Designing a nanobody against the rRNA maturation RNase YbeY

The target is YbeY from Lentisphaerota: MKILLHKSPHAPALRQRRQLLALLRRAQQLLAGENSCERGVLQVVLLGRQEMAALNGLHLQHQGATDVITYDFRNGPEPEMFLDEDCVMAEIYLCPEVAAEVSGKYQQSRSRELILYALHGLLHLYGEDDLTLEDRASMRAAEERLLSALAQEFDLDAVAAF

The starting nanobody, numbered sequentially along its chain, is: QVQLVESGGGLVQAGGSLRLSCAASGSIFGEVTVGWYRQAPGKQRELVAAISISGSTNYADSVKGRFTLSRDNAKNTVYLQMNSLKPEDTAVYYCNVMSPNGYWGQGTQVTVSS

Predicted structure:
Amino acid sequence: MKILLHKSPHAPALRQRRQLLALLRRAQQLLAGENSCERGVLQVVLLGRQEMAALNGLHLQHQGATDVITYDFRNGPEPEMFLDEDCVMAEIYLCPEVAAEVSGKYQQSRSRELILYALHGLLHLYGEDDLTLEDRASMRAAEERLLSALAQEFDLDAVAAF
Amino acid sequence: QVQLVESGGGLVQAGGSLRLSCAASGSIFGEVTVGWYRQAPGKQRELVAAISISGSTNYADSVKGRFTLSRDNAKNTVYLQMNSLKPEDTAVYYCNVMSPNGYWGQGTQVTVSS
Repeated sequence: MKILLHKSPHAPALRQRRQLLALLRRAQQLLAGENSCERGVLQVVLLGRQEMAALNGLHLQHQGATDVITYDFRNGPEPEMFLDEDCVMAEIYLCPEVAAEVSGKYQQSRSRELILYALHGLLHLYGEDDLTLEDRASMRAAEERLLSALAQEFDLDAVAAF
Repeated sequence: QVQLVESGGGLVQAGGSLRLSCAASGSIFGEVTVGWYRQAPGKQRELVAAISISGSTNYADSVKGRFTLSRDNAKNTVYLQMNSLKPEDTAVYYCNVMSPNGYWGQGTQVTVSS
């Protein structure tokens, strides 16, 4: 998928937006292989805390902001509507303010934490899940493999800094 | 709290037109894809049109060429222009974010008489 990055005016500005986009494109290549090209657009969206809380309430009927929401139109009720090259086929919503809070608790950079949220969303689009204990373990192993590979090419502490 | 309010439905003869509106409180509509859904009596709710953040639109085959989505982010509103209406377009029309799992507005009734 072509990856587009959008930031709400209510979300903090990224210091290295182009580097984050390059990282996400590289992550997709690692997951799909370089010969595997899906048509369509992946829209990655940075939301403010209150916007994320509103979306989380509408989407999942949960209260408050969460770290990531992933939506795959290809698995929805009308998948044939989303076959064009320019069609948005999937969305990943991220909340940088949640990344800042969580990273403070674990003494990790907010950049690395936000990257992890984006990779979590990508892994869902490539068939990983986290509903059972076994699925959660598989997801975390895949996250660590991706982070390790990307760390060889990108500064994970700077690429998604804000 | 976000509330989604549909309006603009009514009774119209086949071949006629209606314009539906979807308004939301808050800024979230400018930051998400919005879908129009419909539900006819005794049928499942179906997605008929979607508009992305950038204004890119997608349509179900049953409405393609007859329905047009647009958005006005300054007014926090999405519009569905429905032309060349057919009796099978009769339904309650809803707007929402994509793949909602719980919250739906009251919708707006569209009735197309033959």

All structures and effects described here are computed predictions, not measurements, and real binding may differ.

In what direction, if any, would Pro100→Ala move predicted binding to the target? Upward. In the binder's CDR3, proline only grazes the target's His59, whereas alanine rests against both His59 and Leu58. Backbone hydrogen bonds also appear from binder Ser99 to His59 and from binder Gly102 to Leu58. Removing the rigid proline ring probably lets the loop settle against the target. This candidate becomes the reference, the design that further changes build on.

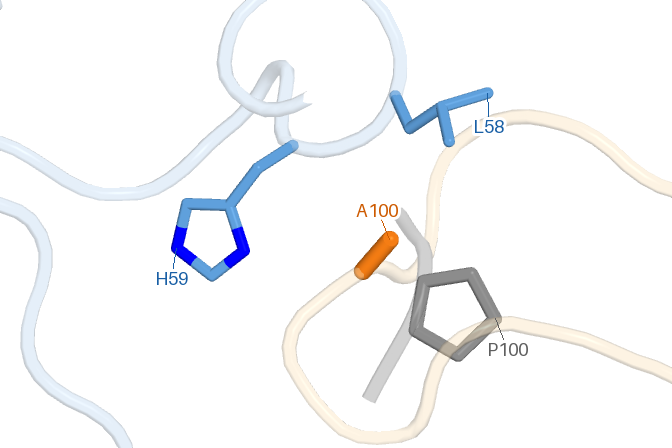
Pro100→Ala beside target Leu58 and His59, with the old side chain in gray, the new one in orange and target residues in blue. Dashes in these pictures mark polar contacts in a single prediction; a bond that most other predictions lack is treated as absent in the text.

Is Ile53→Ser/Val97→Ile predicted to gain affinity? No, modelled affinity is about the same. In CDR2, serine trades isoleucine's contact with target His6 and Gln43 for a hydrogen bond to Gln43. In CDR3, valine sits against target Leu58, while isoleucine only brushes Leu55 and Leu58. Gains elsewhere, including a hydrogen bond from binder Ser27 to target Glu51, may offset the looser packing. The reference stays.

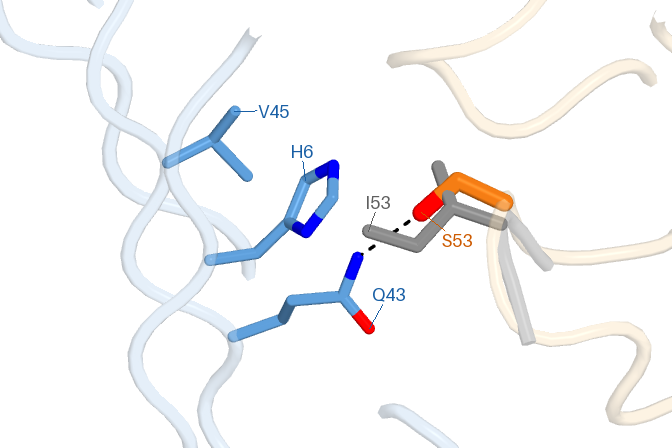
Ile53→Ser with target His6, Gln43 and Val45.

Consider Ile28→Leu/Ile53→Leu. Does it raise, lower or preserve predicted binding? It raises it. Leu28 in CDR1 keeps isoleucine's contacts with target Leu47 and Glu51 and also reaches the helix residues Ala54 and Leu55. Next to it, binder Ser27 now lies against Glu51 and hydrogen-bonds to it. Binder Leu53 meets target His6 and Gln43 as before. The contacts suggest that leucine's shape suits position 28, although neither change is tried alone. Both enter the reference.

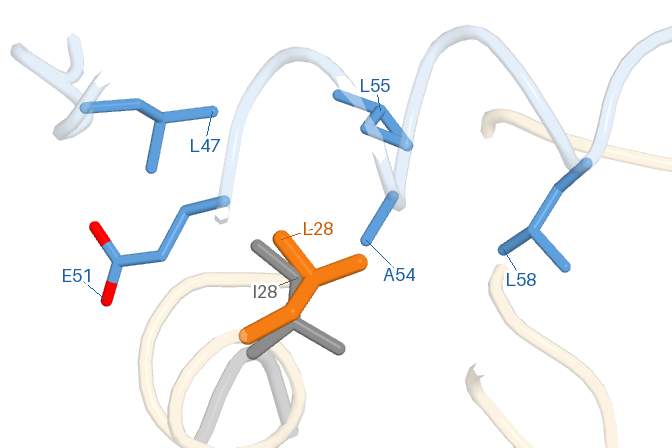
Ile28→Leu with target Leu47, Glu51, Ala54, Leu55 and Leu58.

Would the Ser56→Thr variant be preferred over the reference for engaging the target? No, neither is predicted to bind better. This CDR2 serine has no stable contact with the target, and threonine merely skims Asp86 in a target loop. An extra methyl group at the rim probably buries too little surface to matter, and serine is kept.

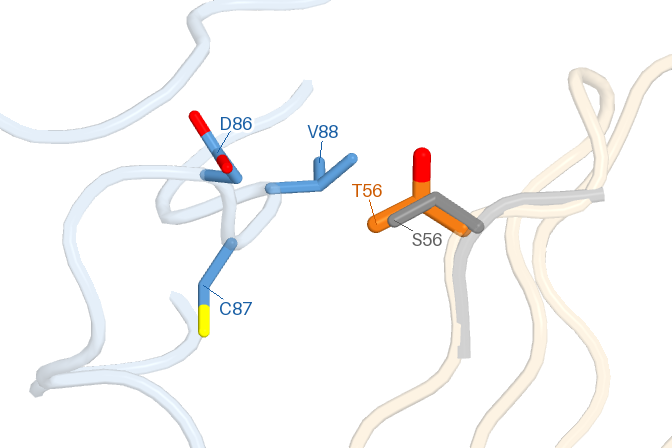
Ser56→Thr near target Asp86, Cys87 and Val88.

Would Ala50→Asp/Ser99→Ile hurt the binder's grip on the target? Yes, predicted binding weakens greatly. Aspartate in CDR2 lies against target Phe82 as alanine does, but places a charge beside a hydrophobic ring. Isoleucine in CDR3 keeps serine's backbone hydrogen bond to target His59 and its contact with Tyr71, and adds packing with Leu55 and His59. Meanwhile, binder Asn58 loses its hydrogen bond to the backbone of target Met81. Burying the charge or crowding position 99 could be responsible, and both changes are dropped.

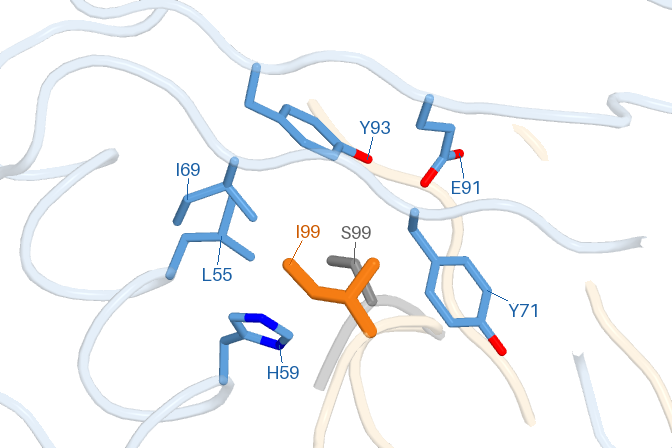
Ser99→Ile with target Leu55, His59, Tyr71 and Tyr93.

Indicate whether Glu31→Val raises, lowers or preserves predicted binding. It lowers it. Valine keeps this CDR1 position in touch with target Ser8 and Leu47 and removes a negative charge close to target Glu51, but it cannot form glutamate's hydrogen bond to His6. Binder Ser27 also lets go of Glu51, and binder Leu28 of Leu47. Despite new CDR2 contacts, the polar anchor appears to be worth more than relief from charge repulsion, so glutamate stays.

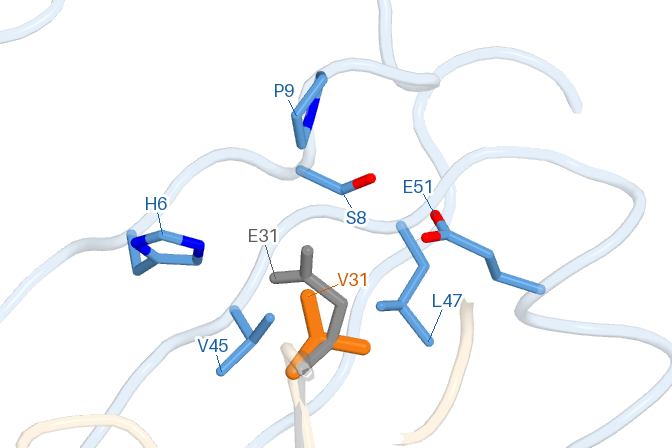
Glu31→Val with target His6, Ser8, Leu47 and Glu51.

In what direction, if any, would Ser52→Ala/Met98→Val move predicted binding? In neither; it stays about level. At CDR2 position 52, both side chains only graze target Val88. In CDR3, valine keeps methionine's contacts with target Tyr71 and Phe73, but loses the reach to Phe82 and a backbone hydrogen bond to Tyr71. A shorter hydrophobic residue seems adequate among these rings. The reference is unchanged.

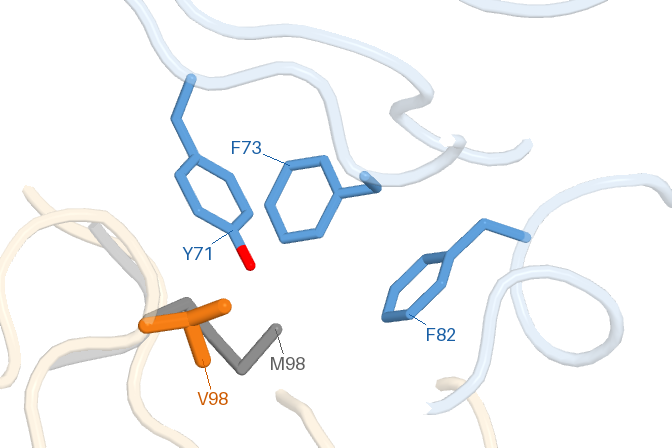
Met98→Val with target Tyr71, Phe73 and Phe82.

Is Val32→Phe/Leu53→Thr predicted to gain affinity? No, modelled affinity falls sharply. Valine in CDR1 touches target Tyr93, and phenylalanine extends to Leu47 and Leu55 as well. Binder Leu28 in turn loses Leu47, and binder Ser27 loses Glu51. Threonine in CDR2 swaps packing with target His6 and Gln43 for a hydrogen bond to Gln43. Serine makes that swap in an earlier candidate with no net cost, so the bulky ring displacing its neighbors is the likelier cause. Neither change is kept.

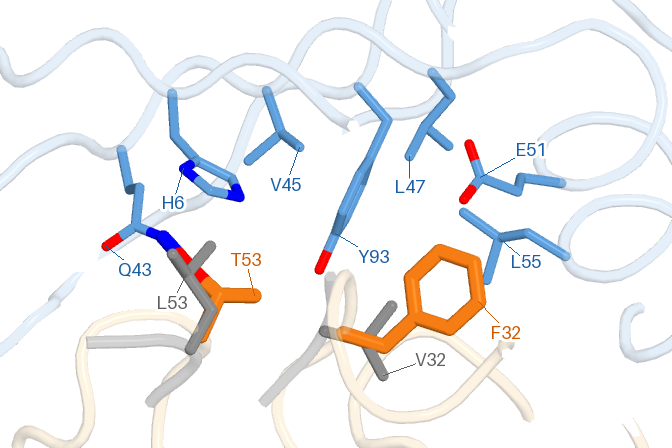
Val32→Phe/Leu53→Thr with target His6, Gln43, Leu47, Leu55 and Tyr93.

Consider Ser27→Leu/Ser52→Gly. Does it raise, lower or preserve predicted binding? It lowers it greatly. Leucine in CDR1 cannot replace serine's hydrogen bond to target Glu51 and makes only glancing contact with Glu51, Leu55 and Leu58. Binder Leu28 comes away from target Leu47, Glu51 and Ala54. Glycine in CDR2 remains at the fringe, near target Gln43 and Val88. New backbone hydrogen bonds elsewhere apparently fail to offset the loosened CDR1, and the reference stands.

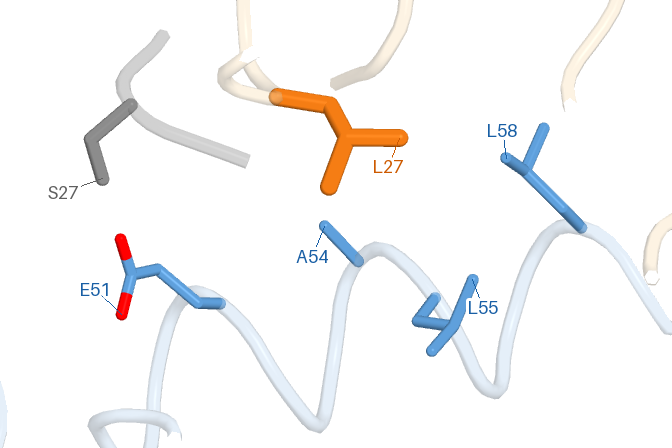
Ser27→Leu with target Glu51, Ala54, Leu55 and Leu58, the old binder overlaid on the new pose.

Would the Tyr59→Leu variant be preferred over the reference? No, the two are expected to bind about equally. Either side chain at this CDR2 position just brushes target Met81, so the aromatic ring and its hydroxyl seem to contribute little to the interface. Tyrosine stays.

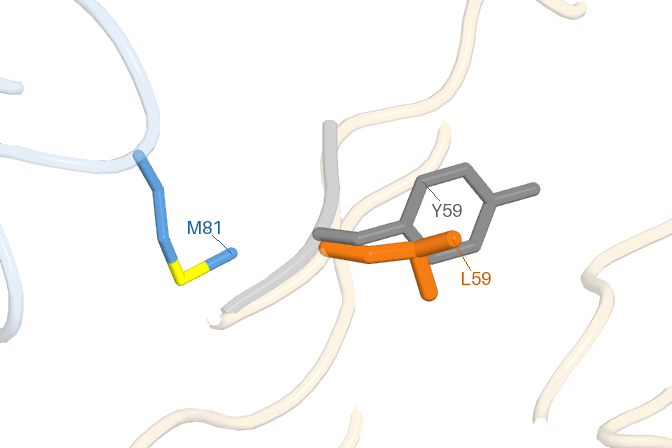
Tyr59→Leu beside target Met81.

Would Glu31→Tyr/Ser99→Pro hurt the binder's grip? Yes, it is predicted to weaken binding. Tyrosine in CDR1 adds contacts with target Pro9 and Val45 and a backbone hydrogen bond to Tyr93, but, like valine, forfeits the bond to His6. Proline in CDR3 keeps serine's contacts, yet binder Ala100 and Gly102 lose their hold on target Leu58. The missing anchor, a stiffer loop or both may explain the decline. The candidate is set aside.

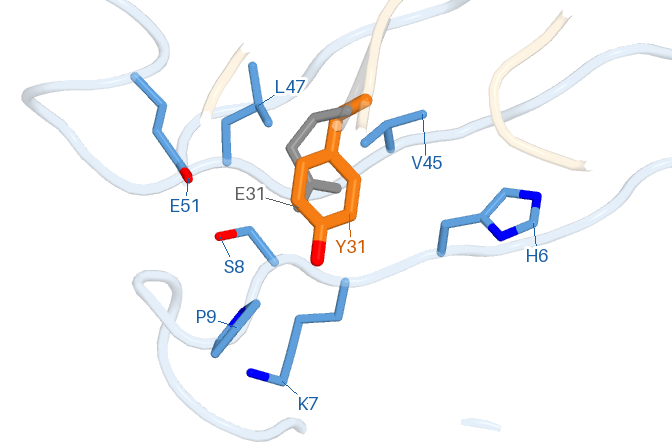
Glu31→Tyr with target His6, Ser8, Pro9, Val45 and Leu47.

Indicate whether Ser99→Gly/Gly102→Asp raises, lowers or preserves predicted binding. It raises it. Both changes lie in CDR3. Glycine gives up serine's backbone hydrogen bond to target His59 and only skims His59, Tyr71 and Phe73. Aspartate replaces a backbone bond to target Leu58 with packing against His59 and Leu60 and a hydrogen bond to the Leu60 backbone. Flexibility at 99 may help the new side chain reach this target loop, though their separate effects are unknown. The pair joins the reference.

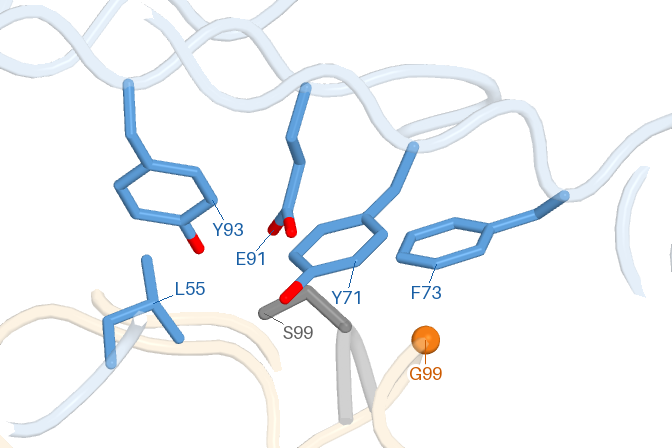
Ser99→Gly with target Leu55, Tyr71, Phe73 and Tyr93.

In what direction, if any, would Val32→Ile/Gly99→Thr move predicted binding? Downward. Isoleucine in CDR1 touches target Tyr93 just as valine does. Threonine in CDR3 restores the backbone hydrogen bond to target His59 and sits against Tyr71 and Tyr93. These contacts do not explain the loss, although two enlarged, branched side chains may be a tight fit around the same tyrosine. The reference is retained.

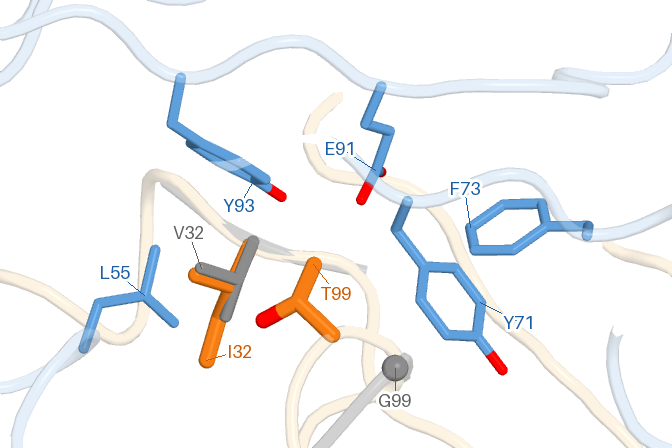
Val32→Ile/Gly99→Thr with target Tyr71, Phe73 and Tyr93.

Is Thr33→Val/Tyr103→Pro predicted to gain affinity? No, it fares far worse, and the prediction cannot place the binder reliably, so its new contacts are unknown. In the reference, CDR1 Thr33 hydrogen-bonds to target Glu91, and CDR3 Tyr103 lies against target Leu58 and Leu60. Valine lacks the hydroxyl for that bond, while proline removes the aromatic surface and constrains the backbone. Either could be costly, and both are discarded.

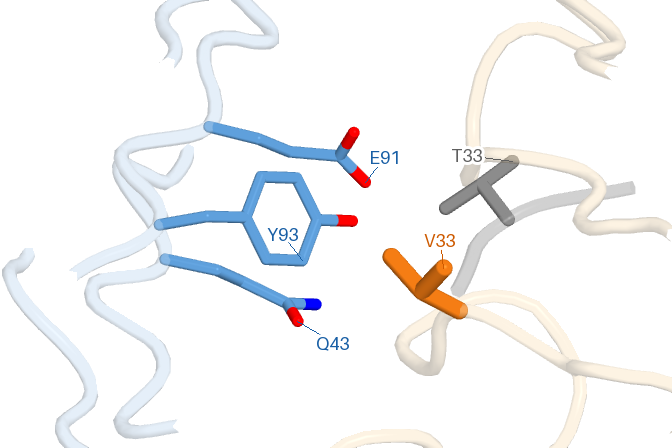
Thr33→Val with target Gln43, Glu91 and Tyr93.

Consider Gly99→Phe/Ala100→Val. Does it raise, lower or preserve predicted binding? It lowers it substantially. Where glycine makes only light contact, phenylalanine spreads across target Tyr71, Asp72, Phe73, Gly76 and Pro77. Valine meets target Leu58 as alanine does. Further along CDR3, however, Asp102 loses its packing with target His59, and Tyr103 with Leu60. The added bulk seems to lever the loop away from that site, so the smaller residues stay.

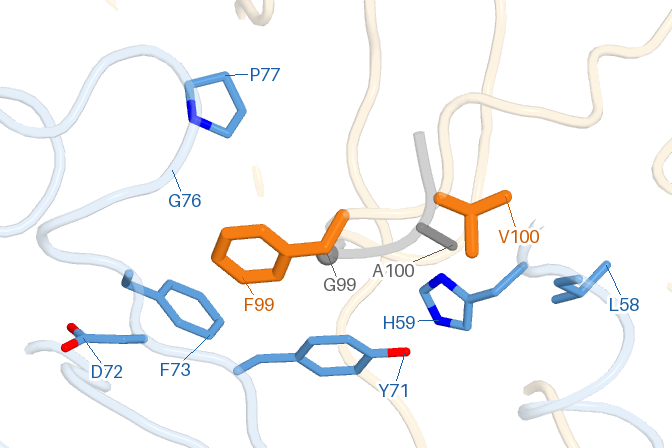
Gly99→Phe/Ala100→Val with target Leu58, His59, Tyr71, Phe73 and Pro77.

Would the Ser27→Asn/Val97→Met variant be preferred over the reference? No, the reference is predicted to bind far better. Asparagine in CDR1 hydrogen-bonds to target His10 instead of Glu51, and binder Leu28 loses target Leu47. Methionine in CDR3 contacts target Leu58, as valine does. Together with the Ser27→Leu candidate, this suggests that serine's fit with Glu51 is hard to replace, though each comes with a second change. Neither change here is adopted.

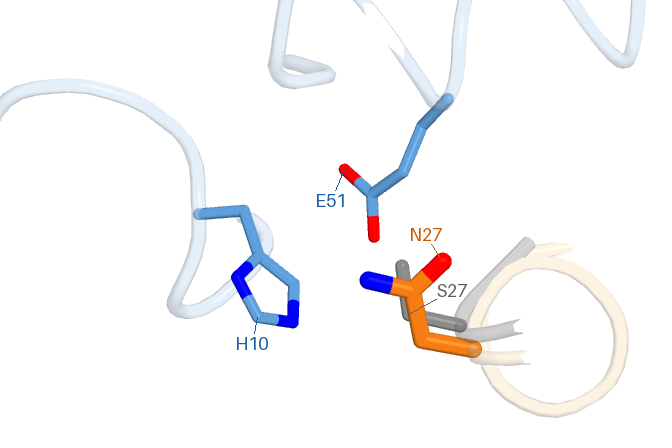
Ser27→Asn with target His10 and Glu51.

Would Leu28→His/Val32→Met hurt the binder's grip? Yes, predicted binding drops steeply. Both changes are in CDR1. The more polar histidine keeps none of leucine's contacts with target Leu47, Glu51, Ala54 and Leu55. Methionine reaches Leu55 but leaves valine's partner, target Tyr93, and binder Ser27 detaches from Glu51. Losing the hydrophobic anchor at 28 plausibly unseats this part of the loop. The reference holds.

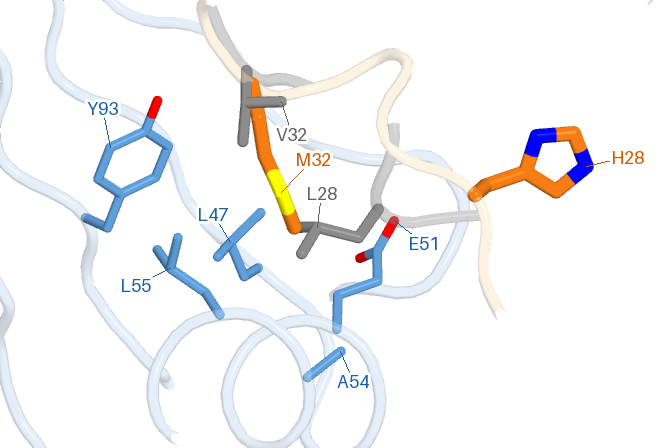
Leu28→His/Val32→Met with target Leu47, Glu51, Ala54, Leu55 and Tyr93.

Indicate whether Gly99→Trp/Asp102→Asn raises, lowers or preserves predicted binding. It lowers it. Tryptophan in CDR3 covers target Tyr71, Phe73, Gly76 and Pro77, a surface glycine hardly reaches. Asparagine still touches target His59 and Leu60, but its hydrogen bonds go to the backbone of Gly57 and Leu58 instead of Leu60. Binder Tyr103 loses Leu60, as it does with phenylalanine at 99, again suggesting that a large ring shifts the loop. The changes are not kept.

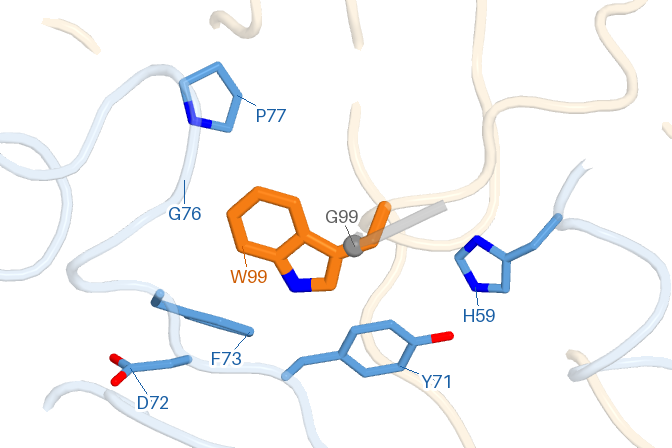
Gly99→Trp with target Tyr71, Phe73, Gly76 and Pro77.

The best design overall carries Ile28→Leu/Ile53→Leu/Ser99→Gly/Pro100→Ala/Gly102→Asp. It is predicted to bind far better than the starting nanobody, and its interface is modelled with confidence.

Its sequence is: QVQLVESGGGLVQAGGSLRLSCAASGSLFGEVTVGWYRQAPGKQRELVAAISLSGSTNYADSVKGRFTLSRDNAKNTVYLQMNSLKPEDTAVYYCNVMGANDYWGQGTQVTVSS

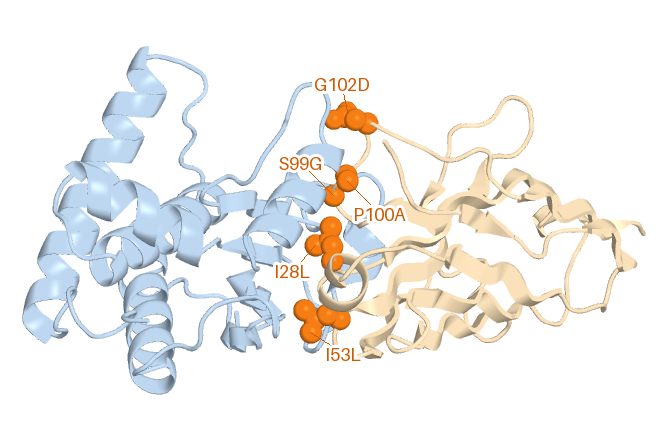
The final complex, with the target in pale blue, the binder in pale orange and side chains that differ from the start as orange spheres.

In CDR1, the predictions favor a hydrophobic leucine at 28 against target Leu47, Ala54 and Leu55, and a compact valine at 32 against Tyr93. Around them they favor specific hydrogen bonds: binder Ser27 to target Glu51, binder Glu31 to target His6 and, less certainly, binder Thr33 to target Glu91.

In CDR3, they favor small residues at 99 and 100 and nonpolar ones at 97 and 98, facing target Leu58 and Phe73 respectively. Binder Asp102 and Tyr103 then hold the target stretch from Leu58 to Leu60. Elsewhere, binder Leu53 meets target His6 and Gln43, while binder Leu47, Ala50, Asn58 and Ala60 cover the hydrophobic patch at target Met81 and Phe82. The changes tried at binder positions 56 and 59 make little predicted difference.

The predictions argue against extra bulk at 32 or 99, the loss of CDR1's hydrogen-bonding side chains, and possibly a charge at 50 or proline within CDR3, though most of this evidence comes from paired changes. Across these candidates, a larger side chain that gains contacts of its own tends to fare poorly when it costs its neighbors theirs.